A nanobody against a TNase-like protein from Ramlibacter

The target is a TNase-like domain-containing protein from Ramlibacter, or possibly one domain of it: MRLLVATLLVLLPHAAPAQPRSYPAVVLHVSDGDTVWVRPARGGPRVQVRLLGVDAPEICQRFGEQSRDALSRFVLRRTVIVEEHGRDDYDRVLAKMRRQGQDVGGWLVGNGLAWSPTFRRQPGPYDALQTQAREARRGLWAAAHPLEPRTFRRLRGSCTPPAATQGPS

The starting binder is a nanobody (VHH): QVQLVESGGGLVQAGGSLRLSCAASGSITDLHSMGWYRQAPGKQRELVAAILVTGLIQYADSVKGRFTLSRDNAKNTVYLQMNSLKPEDTAVYYCNVNLYGDYWGQGTQVTVSS

The two are predicted to dock like this:
Amino acid sequence: MRLLVATLLVLLPHAAPAQPRSYPAVVLHVSDGDTVWVRPARGGPRVQVRLLGVDAPEICQRFGEQSRDALSRFVLRRTVIVEEHGRDDYDRVLAKMRRQGQDVGGWLVGNGLAWSPTFRRQPGPYDALQTQAREARRGLWAAAHPLEPRTFRRLRGSCTPPAATQGPS
Amino acid sequence: QVQLVESGGGLVQAGGSLRLSCAASGSITDLHSMGWYRQAPGKQRELVAAILVTGLIQYADSVKGRFTLSRDNAKNTVYLQMNSLKPEDTAVYYCNVNLYGDYWGQGTQVTVSS
Repeated sequence: MRLLVATLLVLLPHAAPAQPRSYPAVVLHVSDGDTVWVRPARGGPRVQVRLLGVDAPEICQRFGEQSRDALSRFVLRRTVIVEEHGRDDYDRVLAKMRRQGQDVGGWLVGNGLAWSPTFRRQPGPYDALQTQAREARRGLWAAAHPLEPRTFRRLRGSCTPPAATQGPS
Repeated sequence: QVQLVESGGGLVQAGGSLRLSCAASGSITDLHSMGWYRQAPGKQRELVAAILVTGLIQYADSVKGRFTLSRDNAKNTVYLQMNSLKPEDTAVYYCNVNLYGDYWGQGTQVTVSS
């Protein structure tokens, strides 16, 4: 007579990964092609946002002012959704940003206004849009040999400090 | 969604002219880049002319001085005036709009006979 021991496998629900904090905010200022200041709609202090996954030309680099001005036309004084993904070493909020459902970073890269930089030899999050913009010779890709902003910073330094710290008036 | 309708293609003798039109459905603003691309048989699609969100107009080197891109915002329409046409301009011409990715028209055939 064999006693069958049924092992009851209790399936515990796995905790879903924590969702990034998302909130509506109004864009108050555009410092350059990938950095803005917002006011959260719920109130509180202004927040400096560095757009995640893009690298715009520096303001003194070729196409830098055009990238800033285009971003301003898209988001300045508009309500956006900020999706926070942490902070950088300068205490800026790293975030994805959407206006009316449109990914602002994707809009920048697809229009040739910013790069989708690689990290540790991995493609950036907008690599497909960057490839399309480059093949279309769109925006900054119209130049024969566009200089990556991180290479520009290494060779020439930063033109403008982040707007939160100090800068020309 | 944006829908694009191209017109104005056809058969023309070398040295002739054509004017392509692309009418967009919905609201097209200066937040859209718009332009024309072409694809000849066996070749990759290439830029012909585009107006960027910055307001700059880009032309392929092969068409500079012969082709002129213009835009009528009131009609949501972009035009490509093609002058001094050459047999190598023979291709399917596609209208493109980019806002949050590319939207393409169905294409219009341009054939330039020698």

The site combines helical residues of the target, including Gln66, Arg73, Phe74, Trp107, Asn111 and Ala136, with loop residues such as Gln102, Arg138 and Gly139. The binder's CDR1 meets Arg73, Phe74, Trp107 and Asn111. Its CDR2 lies against Gln66, Trp107, Asn111 and Gly139, its CDR3 reaches Gln102 and Arg138, and its framework residue Tyr37 rests on Ala136. Numbering is sequential along each chain and follows no antibody scheme. All structures and outcomes here are computed, and real binding may differ. Each round edits the binder in the best design so far and is compared with that design.

Round 1. S33Y replaces a CDR1 serine that hydrogen-bonds to the target's Asn111. The edit is predicted to weaken binding sharply and is dropped. The variant cannot be placed reliably on the target. Tyrosine keeps a hydroxyl but holds it much farther out, and its ring may not fit with the neighbouring residues as they stand.

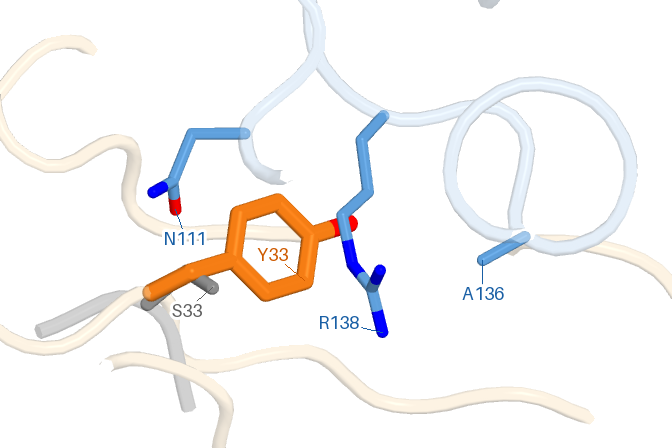
S33Y near Asn111, Ala136 and Arg138, with the old side chain gray, the new one orange and the target's residues blue. Throughout, dashed lines are the polar contacts of just the one model drawn; the text goes by what most predictions agree on, which may be fewer bonds.

Round 2. L99S+Y100N changes CDR3, where Leu99 has no stable target contact and Tyr100 leans on the target's Gln102. The pair is expected to hurt, so the starting design stays. The binding geometry becomes uncertain. Both edits trade nonpolar bulk for a small polar group, and this round alone cannot say which matters.

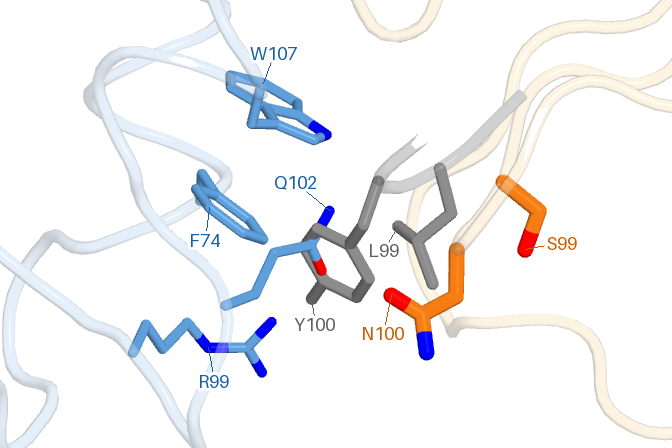
L99S+Y100N, with the target's Phe74, Arg99, Gln102 and Trp107.

Round 3. In D30I+L31G+N96Y, Asp30 starts with a salt bridge to the target's Arg73, Leu31 touches Phe74 and makes a backbone hydrogen bond to Trp107, and Asn96 only grazes Arg138. Binding is predicted to weaken greatly, and the set is discarded. No dependable complex emerges. Losing a charge pair, stripping away a hydrophobic side chain and adding a ring could each contribute.

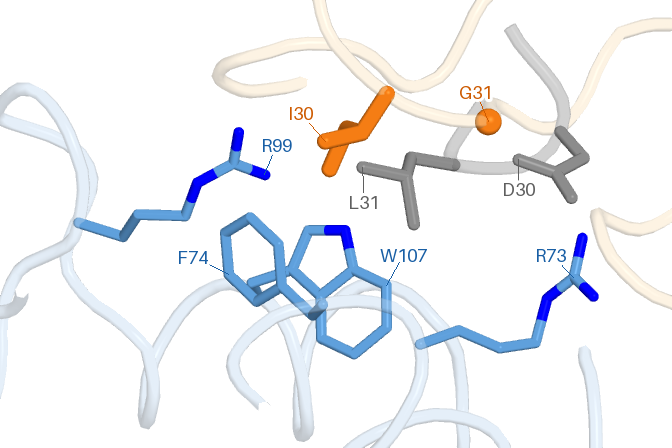
D30I and L31G laid onto the earlier design's pose, beside the target's Arg73, Phe74, Arg99 and Trp107.

Round 4. D102N alters the CDR3 aspartate that forms a salt bridge with the target's Arg138. This edit is expected to hurt badly and is not kept. The binder's placement is left unresolved. Asparagine has almost the same shape without the negative charge, so the charge is probably what counts here.

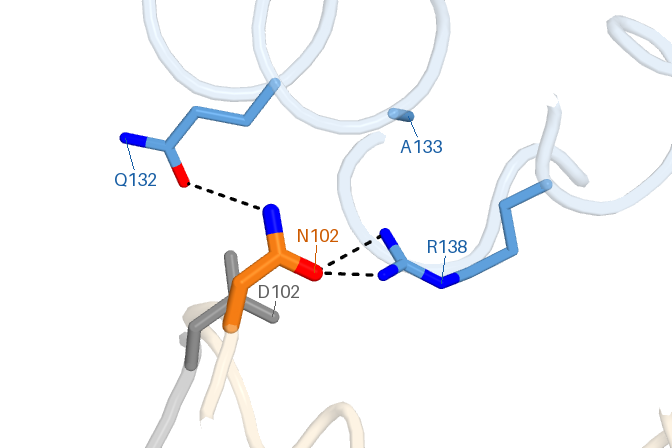
D102N, with the target's Gln132, Ala133 and Arg138.

Round 5. L31Q+L56Q replaces Leu31, which sits against the target's Phe74 and Trp107, and Leu56 in CDR2, which brushes Phe63. The prediction is for weaker binding, and both leucines stay. No clear docking arrangement is found. Polar amides may be poor substitutes for leucine beside these aromatic rings, though the two effects cannot be separated.

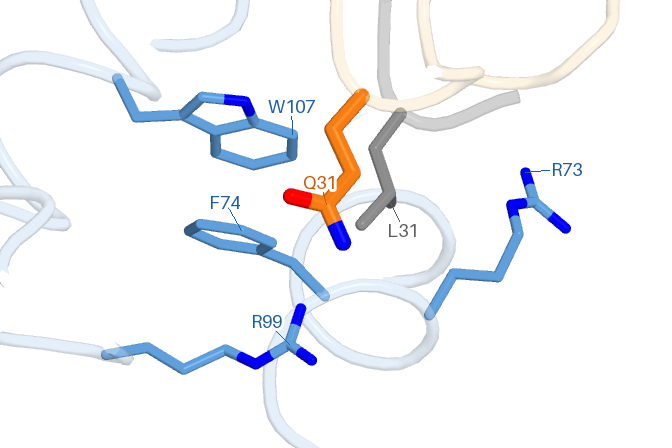
L31Q, with the target's Arg73, Phe74, Arg99 and Trp107.

Round 6. Q58N shortens a CDR2 glutamine in light contact with the target's Arg137, Arg138, Gly139 and Ala142. It is expected to hurt and is set aside. The model is unsure where the variant sits. Since the amide is retained, reach is the likely issue: one methylene less may leave it short of this loop.

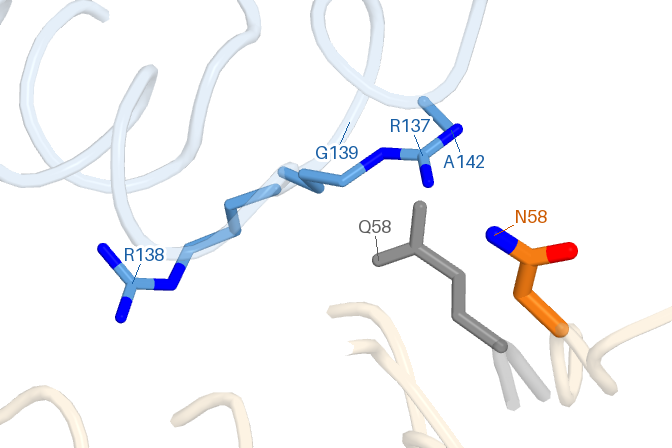
Q58N, with the target's Arg137, Arg138, Gly139 and Ala142.

Round 7. V53A trims the CDR2 valine that nestles against the target's Trp107 and Asn111. Binding is predicted to weaken, so valine remains. The variant has no well-defined position on the target. Alanine probably covers too little of the tryptophan's broad nonpolar surface.

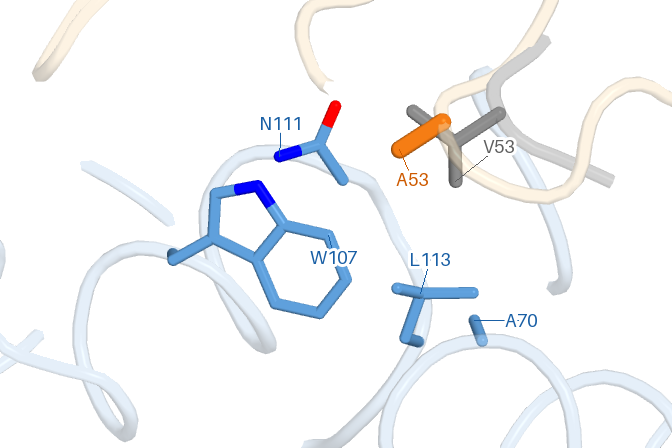
V53A, with the target's Ala70, Trp107, Asn111 and Leu113.

Round 8. Y100N, now alone, replaces the tyrosine resting on the target's Gln102. Predicted binding is essentially unchanged, and the edit is not adopted. Asn100 still touches Gln102, so the ring seems dispensable. That points to L99S, alone or in combination, as the trouble in round 2, even though Leu99 has no stable contact with the target.

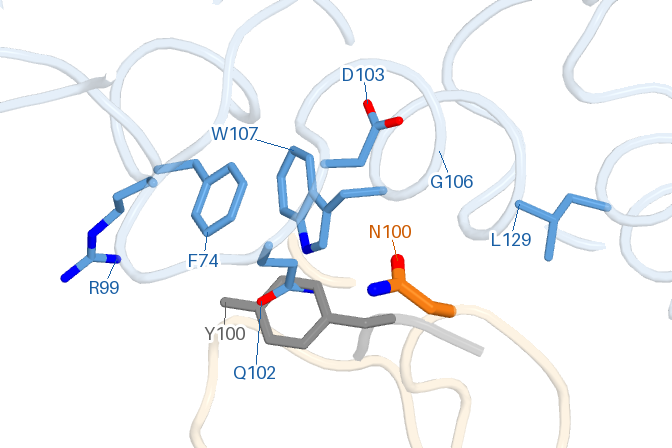
Y100N, with the target's Phe74, Arg99, Gln102, Gly106, Trp107 and Leu129.

Round 9. L31Y+S33H+L56Y puts rings in place of Leu31, by the target's Phe74 and Trp107, Ser33, bonded to Asn111, and Leu56, at the edge of Phe63. Together they are expected to hurt severely, and none is kept. The complex cannot be modelled with assurance. The added bulk may crowd the interface, but no single edit can be blamed.

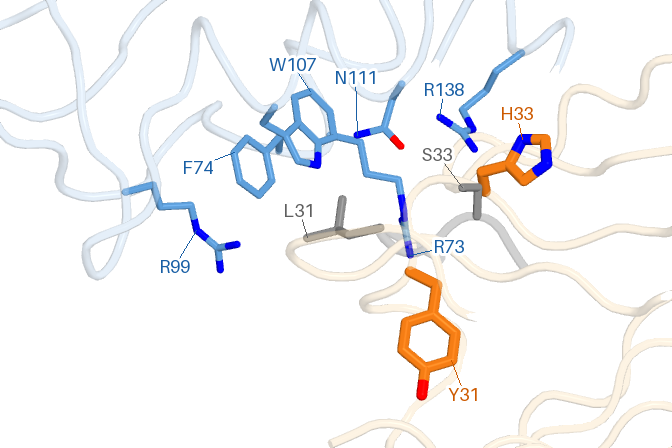
L31Y and S33H, with the target's Arg73, Phe74, Arg99, Trp107, Asn111 and Arg138.

Round 10. L56I+I57T+Y100N changes Leu56, which skims the target's Phe63, Ile57, which has no lasting contact, and Tyr100, next to Gln102. The set is expected to make no real difference, and the starting design stands. Ile56 now grazes Gln66, Thr57 stays out of contact, and Asn100 keeps Gln102. These positions appear to tolerate such substitutions without profiting from them.

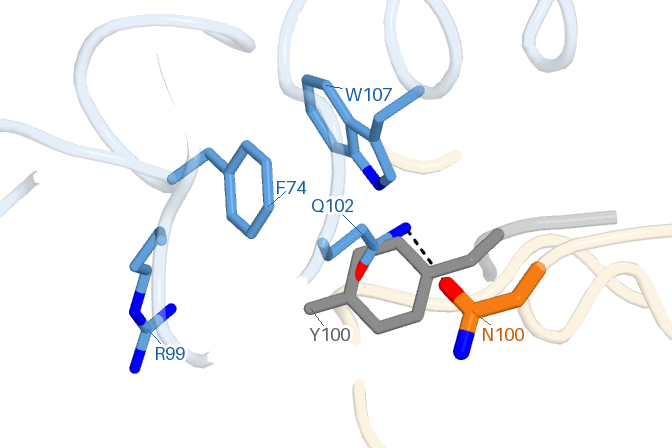
Y100N, with the target's Phe74, Arg99, Gln102 and Trp107.

Round 11. L99I swaps a CDR3 leucine with no stable target contact for its isomer. The edit is predicted to strengthen binding, and this becomes the best design so far. Ile99 makes no persistent contact either, but the binder's Asp102 gains a backbone hydrogen bond to the target's Gln132. The effect is probably indirect: a hydrophobic residue here may support the loop, with isoleucine setting its shape more favorably.

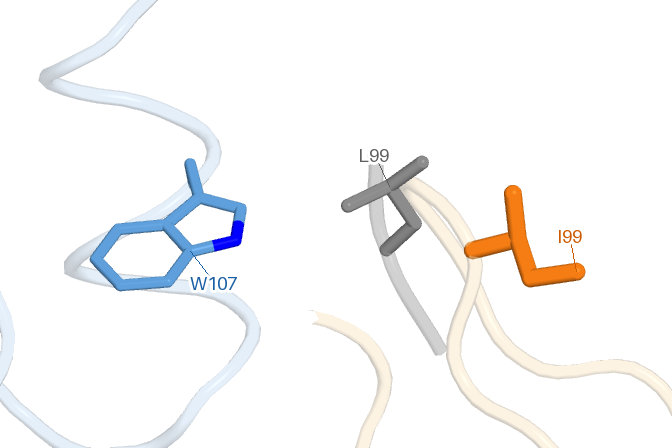
L99I, with the target's Trp107.

Round 12. T54I+D102P replaces Thr54, which touches the target's Gln66 and now makes a backbone hydrogen bond to Arg73, and Asp102, which engages Gln132 and Arg138. A large weakening of binding is predicted, and the pair is rejected. No trustworthy placement results. Proline removes both the charge and the backbone NH, which would agree with round 4, but losing the threonine hydroxyl may also matter.

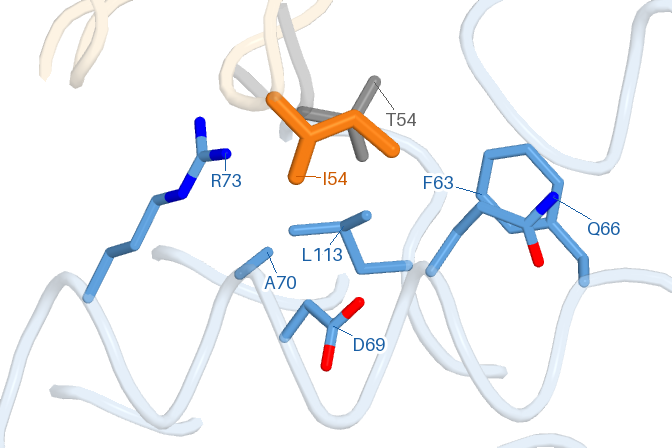
T54I, with the target's Phe63, Gln66, Asp69, Ala70, Arg73 and Leu113.

Round 13. T29I changes a CDR1 threonine that has no consistent contact with the target. It is expected to hurt a great deal and is dropped. Ile29 reaches the target's Phe74 and Gln102, and the binder's Leu31 gains contact with Arg73 and Trp107, but its Asp30 loses the salt bridge to Arg73. The new hydrophobic contacts may pull CDR1 into a less favorable arrangement, so touching more of the target need not be a gain.

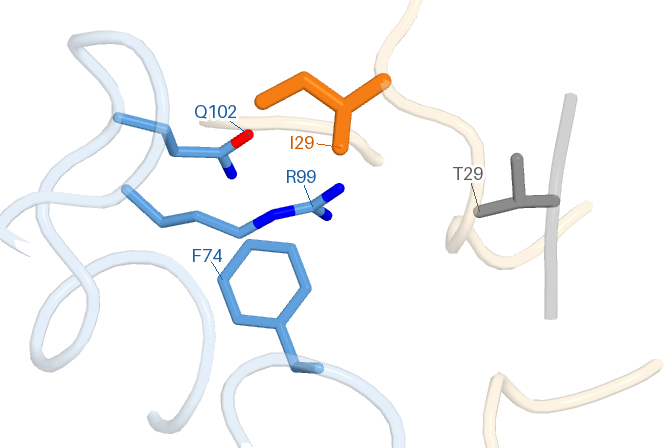
T29I, with the old binder laid onto the new pose, beside the target's Phe74, Arg99 and Gln102.

Round 14. S33Y returns on the design carrying Ile99, in which Ser33 hydrogen-bonds to the target's Arg138. The edit is predicted to weaken binding sharply and is not retained. As in round 1, the binder finds no settled position. Isoleucine at 99 is apparently not enough to accommodate the ring.

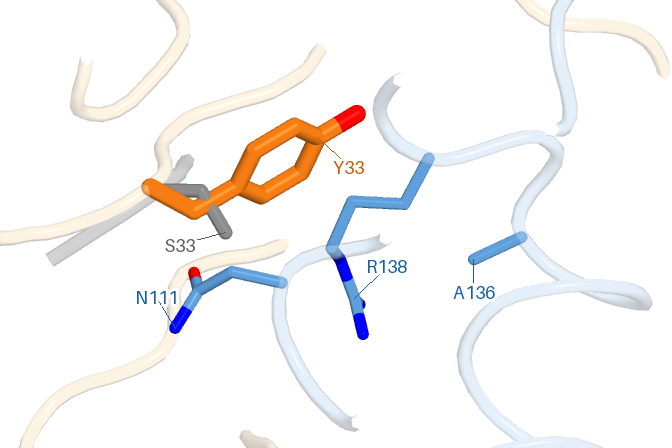
S33Y, with the target's Asn111, Ala136 and Arg138.

Round 15. S33Y+N98Y replaces Ser33, hydrogen-bonded to the target's Arg138, and Asn98 in CDR3, which lies against the same arginine. The pair is expected to help, and both edits join L99I in the best design so far. Both tyrosines contact Arg138, whose flat, charged group suits aromatic partners, and Tyr98 also covers Gly110 and Asn111. The binder seems to reseat. Its Leu31 trades Phe74 and the Trp107 hydrogen bond for Arg73, Val53 leaves Asn111, Leu47 meets Arg137, and Leu52 meets Phe63. Comparison with round 14 shows that N98Y makes the difference, perhaps by favoring a fit with room for Tyr33, although N98Y is untested alone.

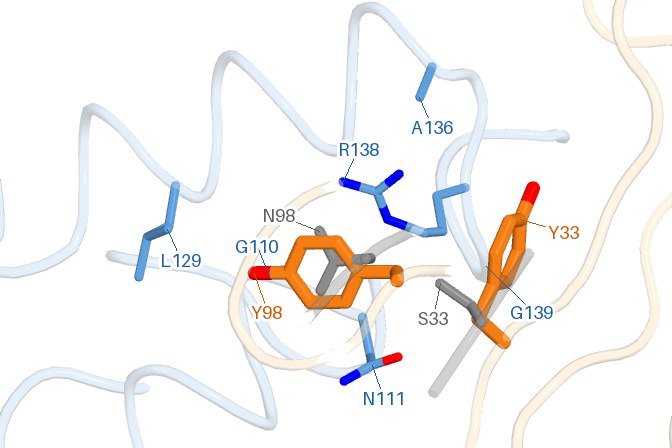
S33Y+N98Y, with the target's Gly110, Asn111, Leu129, Ala136, Arg138 and Gly139.

Round 16. L31V+L52I+Y100S alters Leu31, on the target's Arg73, Leu52, on Phe63 and Gly139, and Tyr100, on Gln102. Binding is predicted to be much weaker, and all three are discarded. None of the new residues holds a stable contact. Shorter or differently branched side chains may fail to support the fit, but their shares of the loss are unknown.

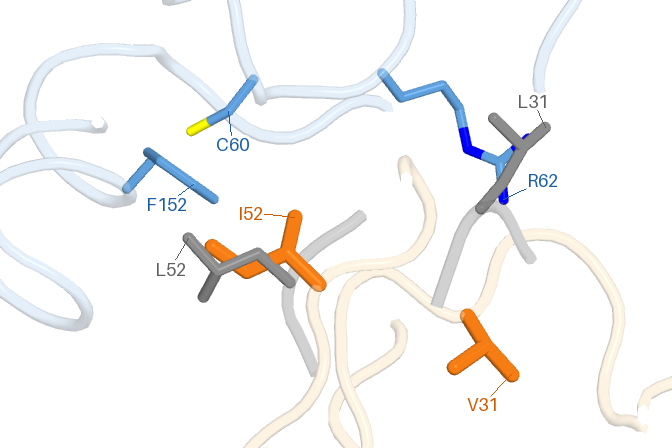
L31V and L52I, with the old binder laid onto the new pose, beside the target's Cys60, Arg62 and Phe152.

Round 17. Y33G removes the ring lying against the target's Arg138. This is expected to hurt substantially, so Tyr33 stays. Gly33 has no lasting contact, and the binder's Thr54 loses its backbone hydrogen bond to Arg73, although Leu56 settles onto Phe63. With Tyr98 present, the ring at 33 seems to be a real support, though glycine may also loosen the backbone.

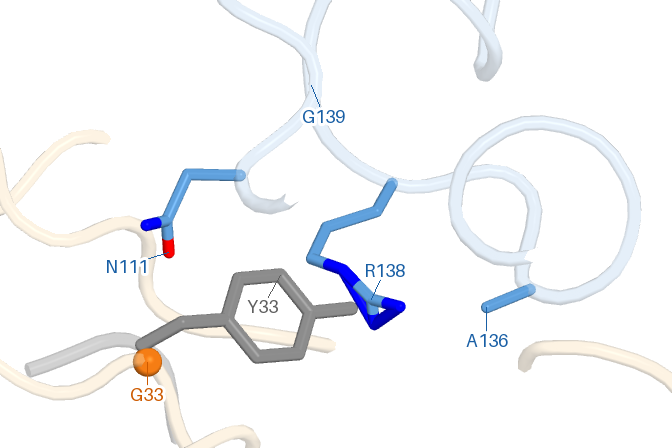
Y33G, with the target's Asn111, Ala136, Arg138 and Gly139.

Round 18. Y98W+I99M+Y100P rewrites a stretch of CDR3 where Tyr98 covers the target's Gly110, Asn111 and Arg138, Ile99 has no stable contact, and Tyr100 touches Gln102. The set is predicted to strengthen binding greatly, and all three are kept. Trp98 retains the tyrosine's contacts and adds a hydrogen bond to Gln132, Pro100 touches both Gln102 and Trp107, and Met99 stays off the target. Elsewhere the binder's Leu31 gains Phe74 and Trp107, and Thr54 hydrogen-bonds to Gln66, while Val53 loses a backbone hydrogen bond to Arg73. The larger indole may fill the site better and proline may stiffen the loop, but the credit cannot be divided.

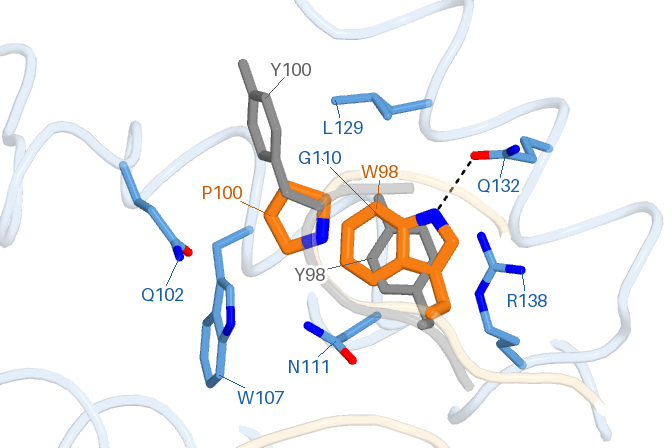
Y98W and Y100P, with the target's Gln102, Trp107, Gly110, Asn111, Leu129, Gln132 and Arg138.

The round 18 design is the best overall. It carries S33Y+N98W+L99M+Y100P, has a confidently modelled interface and is predicted to bind far more strongly than the start. Its sequence is: QVQLVESGGGLVQAGGSLRLSCAASGSITDLHYMGWYRQAPGKQRELVAAILVTGLIQYADSVKGRFTLSRDNAKNTVYLQMNSLKPEDTAVYYCNVWMPGDYWGQGTQVTVSS

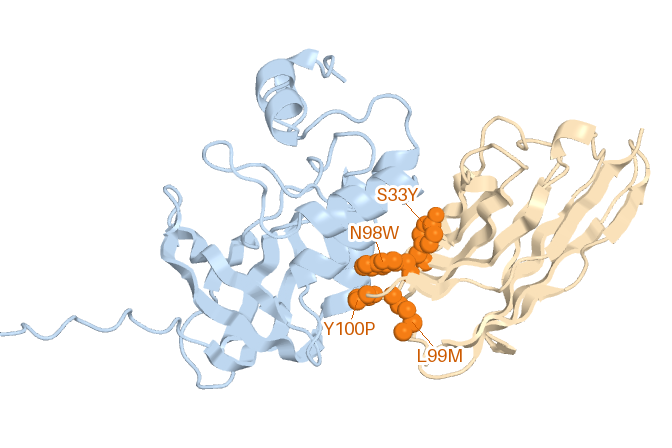
The whole final complex, with the target pale blue, the binder pale orange and the side chains that differ from the start as orange spheres.

On this target, the predictions favor aromatic residues at binder positions 33 and 98 around the target's Arg138, with the ring at 98 extending over Gly110 and Asn111 and, as tryptophan, bonding to Gln132. Tyrosine at 33 is favored only alongside that second ring. The target's Phe74 and Trp107 suit nonpolar partners, supplied by the binder's Leu31, Val53 and Pro100, while Phe63 takes Leu52 and Leu56. Position 99 appears to need a hydrophobic side chain despite staying off the target, and position 100 needs no aromatic ring.

Among polar binder residues, the predictions favor keeping Thr54 for the target's Gln66 and Arg73, Gln58 for its reach to the Gly139 backbone, and Asp102, which pairs with Arg138 early on and bonds to Gln132 in the final design. The framework contributes too, with Tyr37 on Ala136 and Leu47 on Arg137. The changes to avoid, as modelled, are shortening the side chain at 53 or 58, neutralizing 102, placing isoleucine at 29, and stripping 33 to glycine once the aromatic pair is in place. Replacing Leu31 also looks risky, though it is only ever tested together with other edits.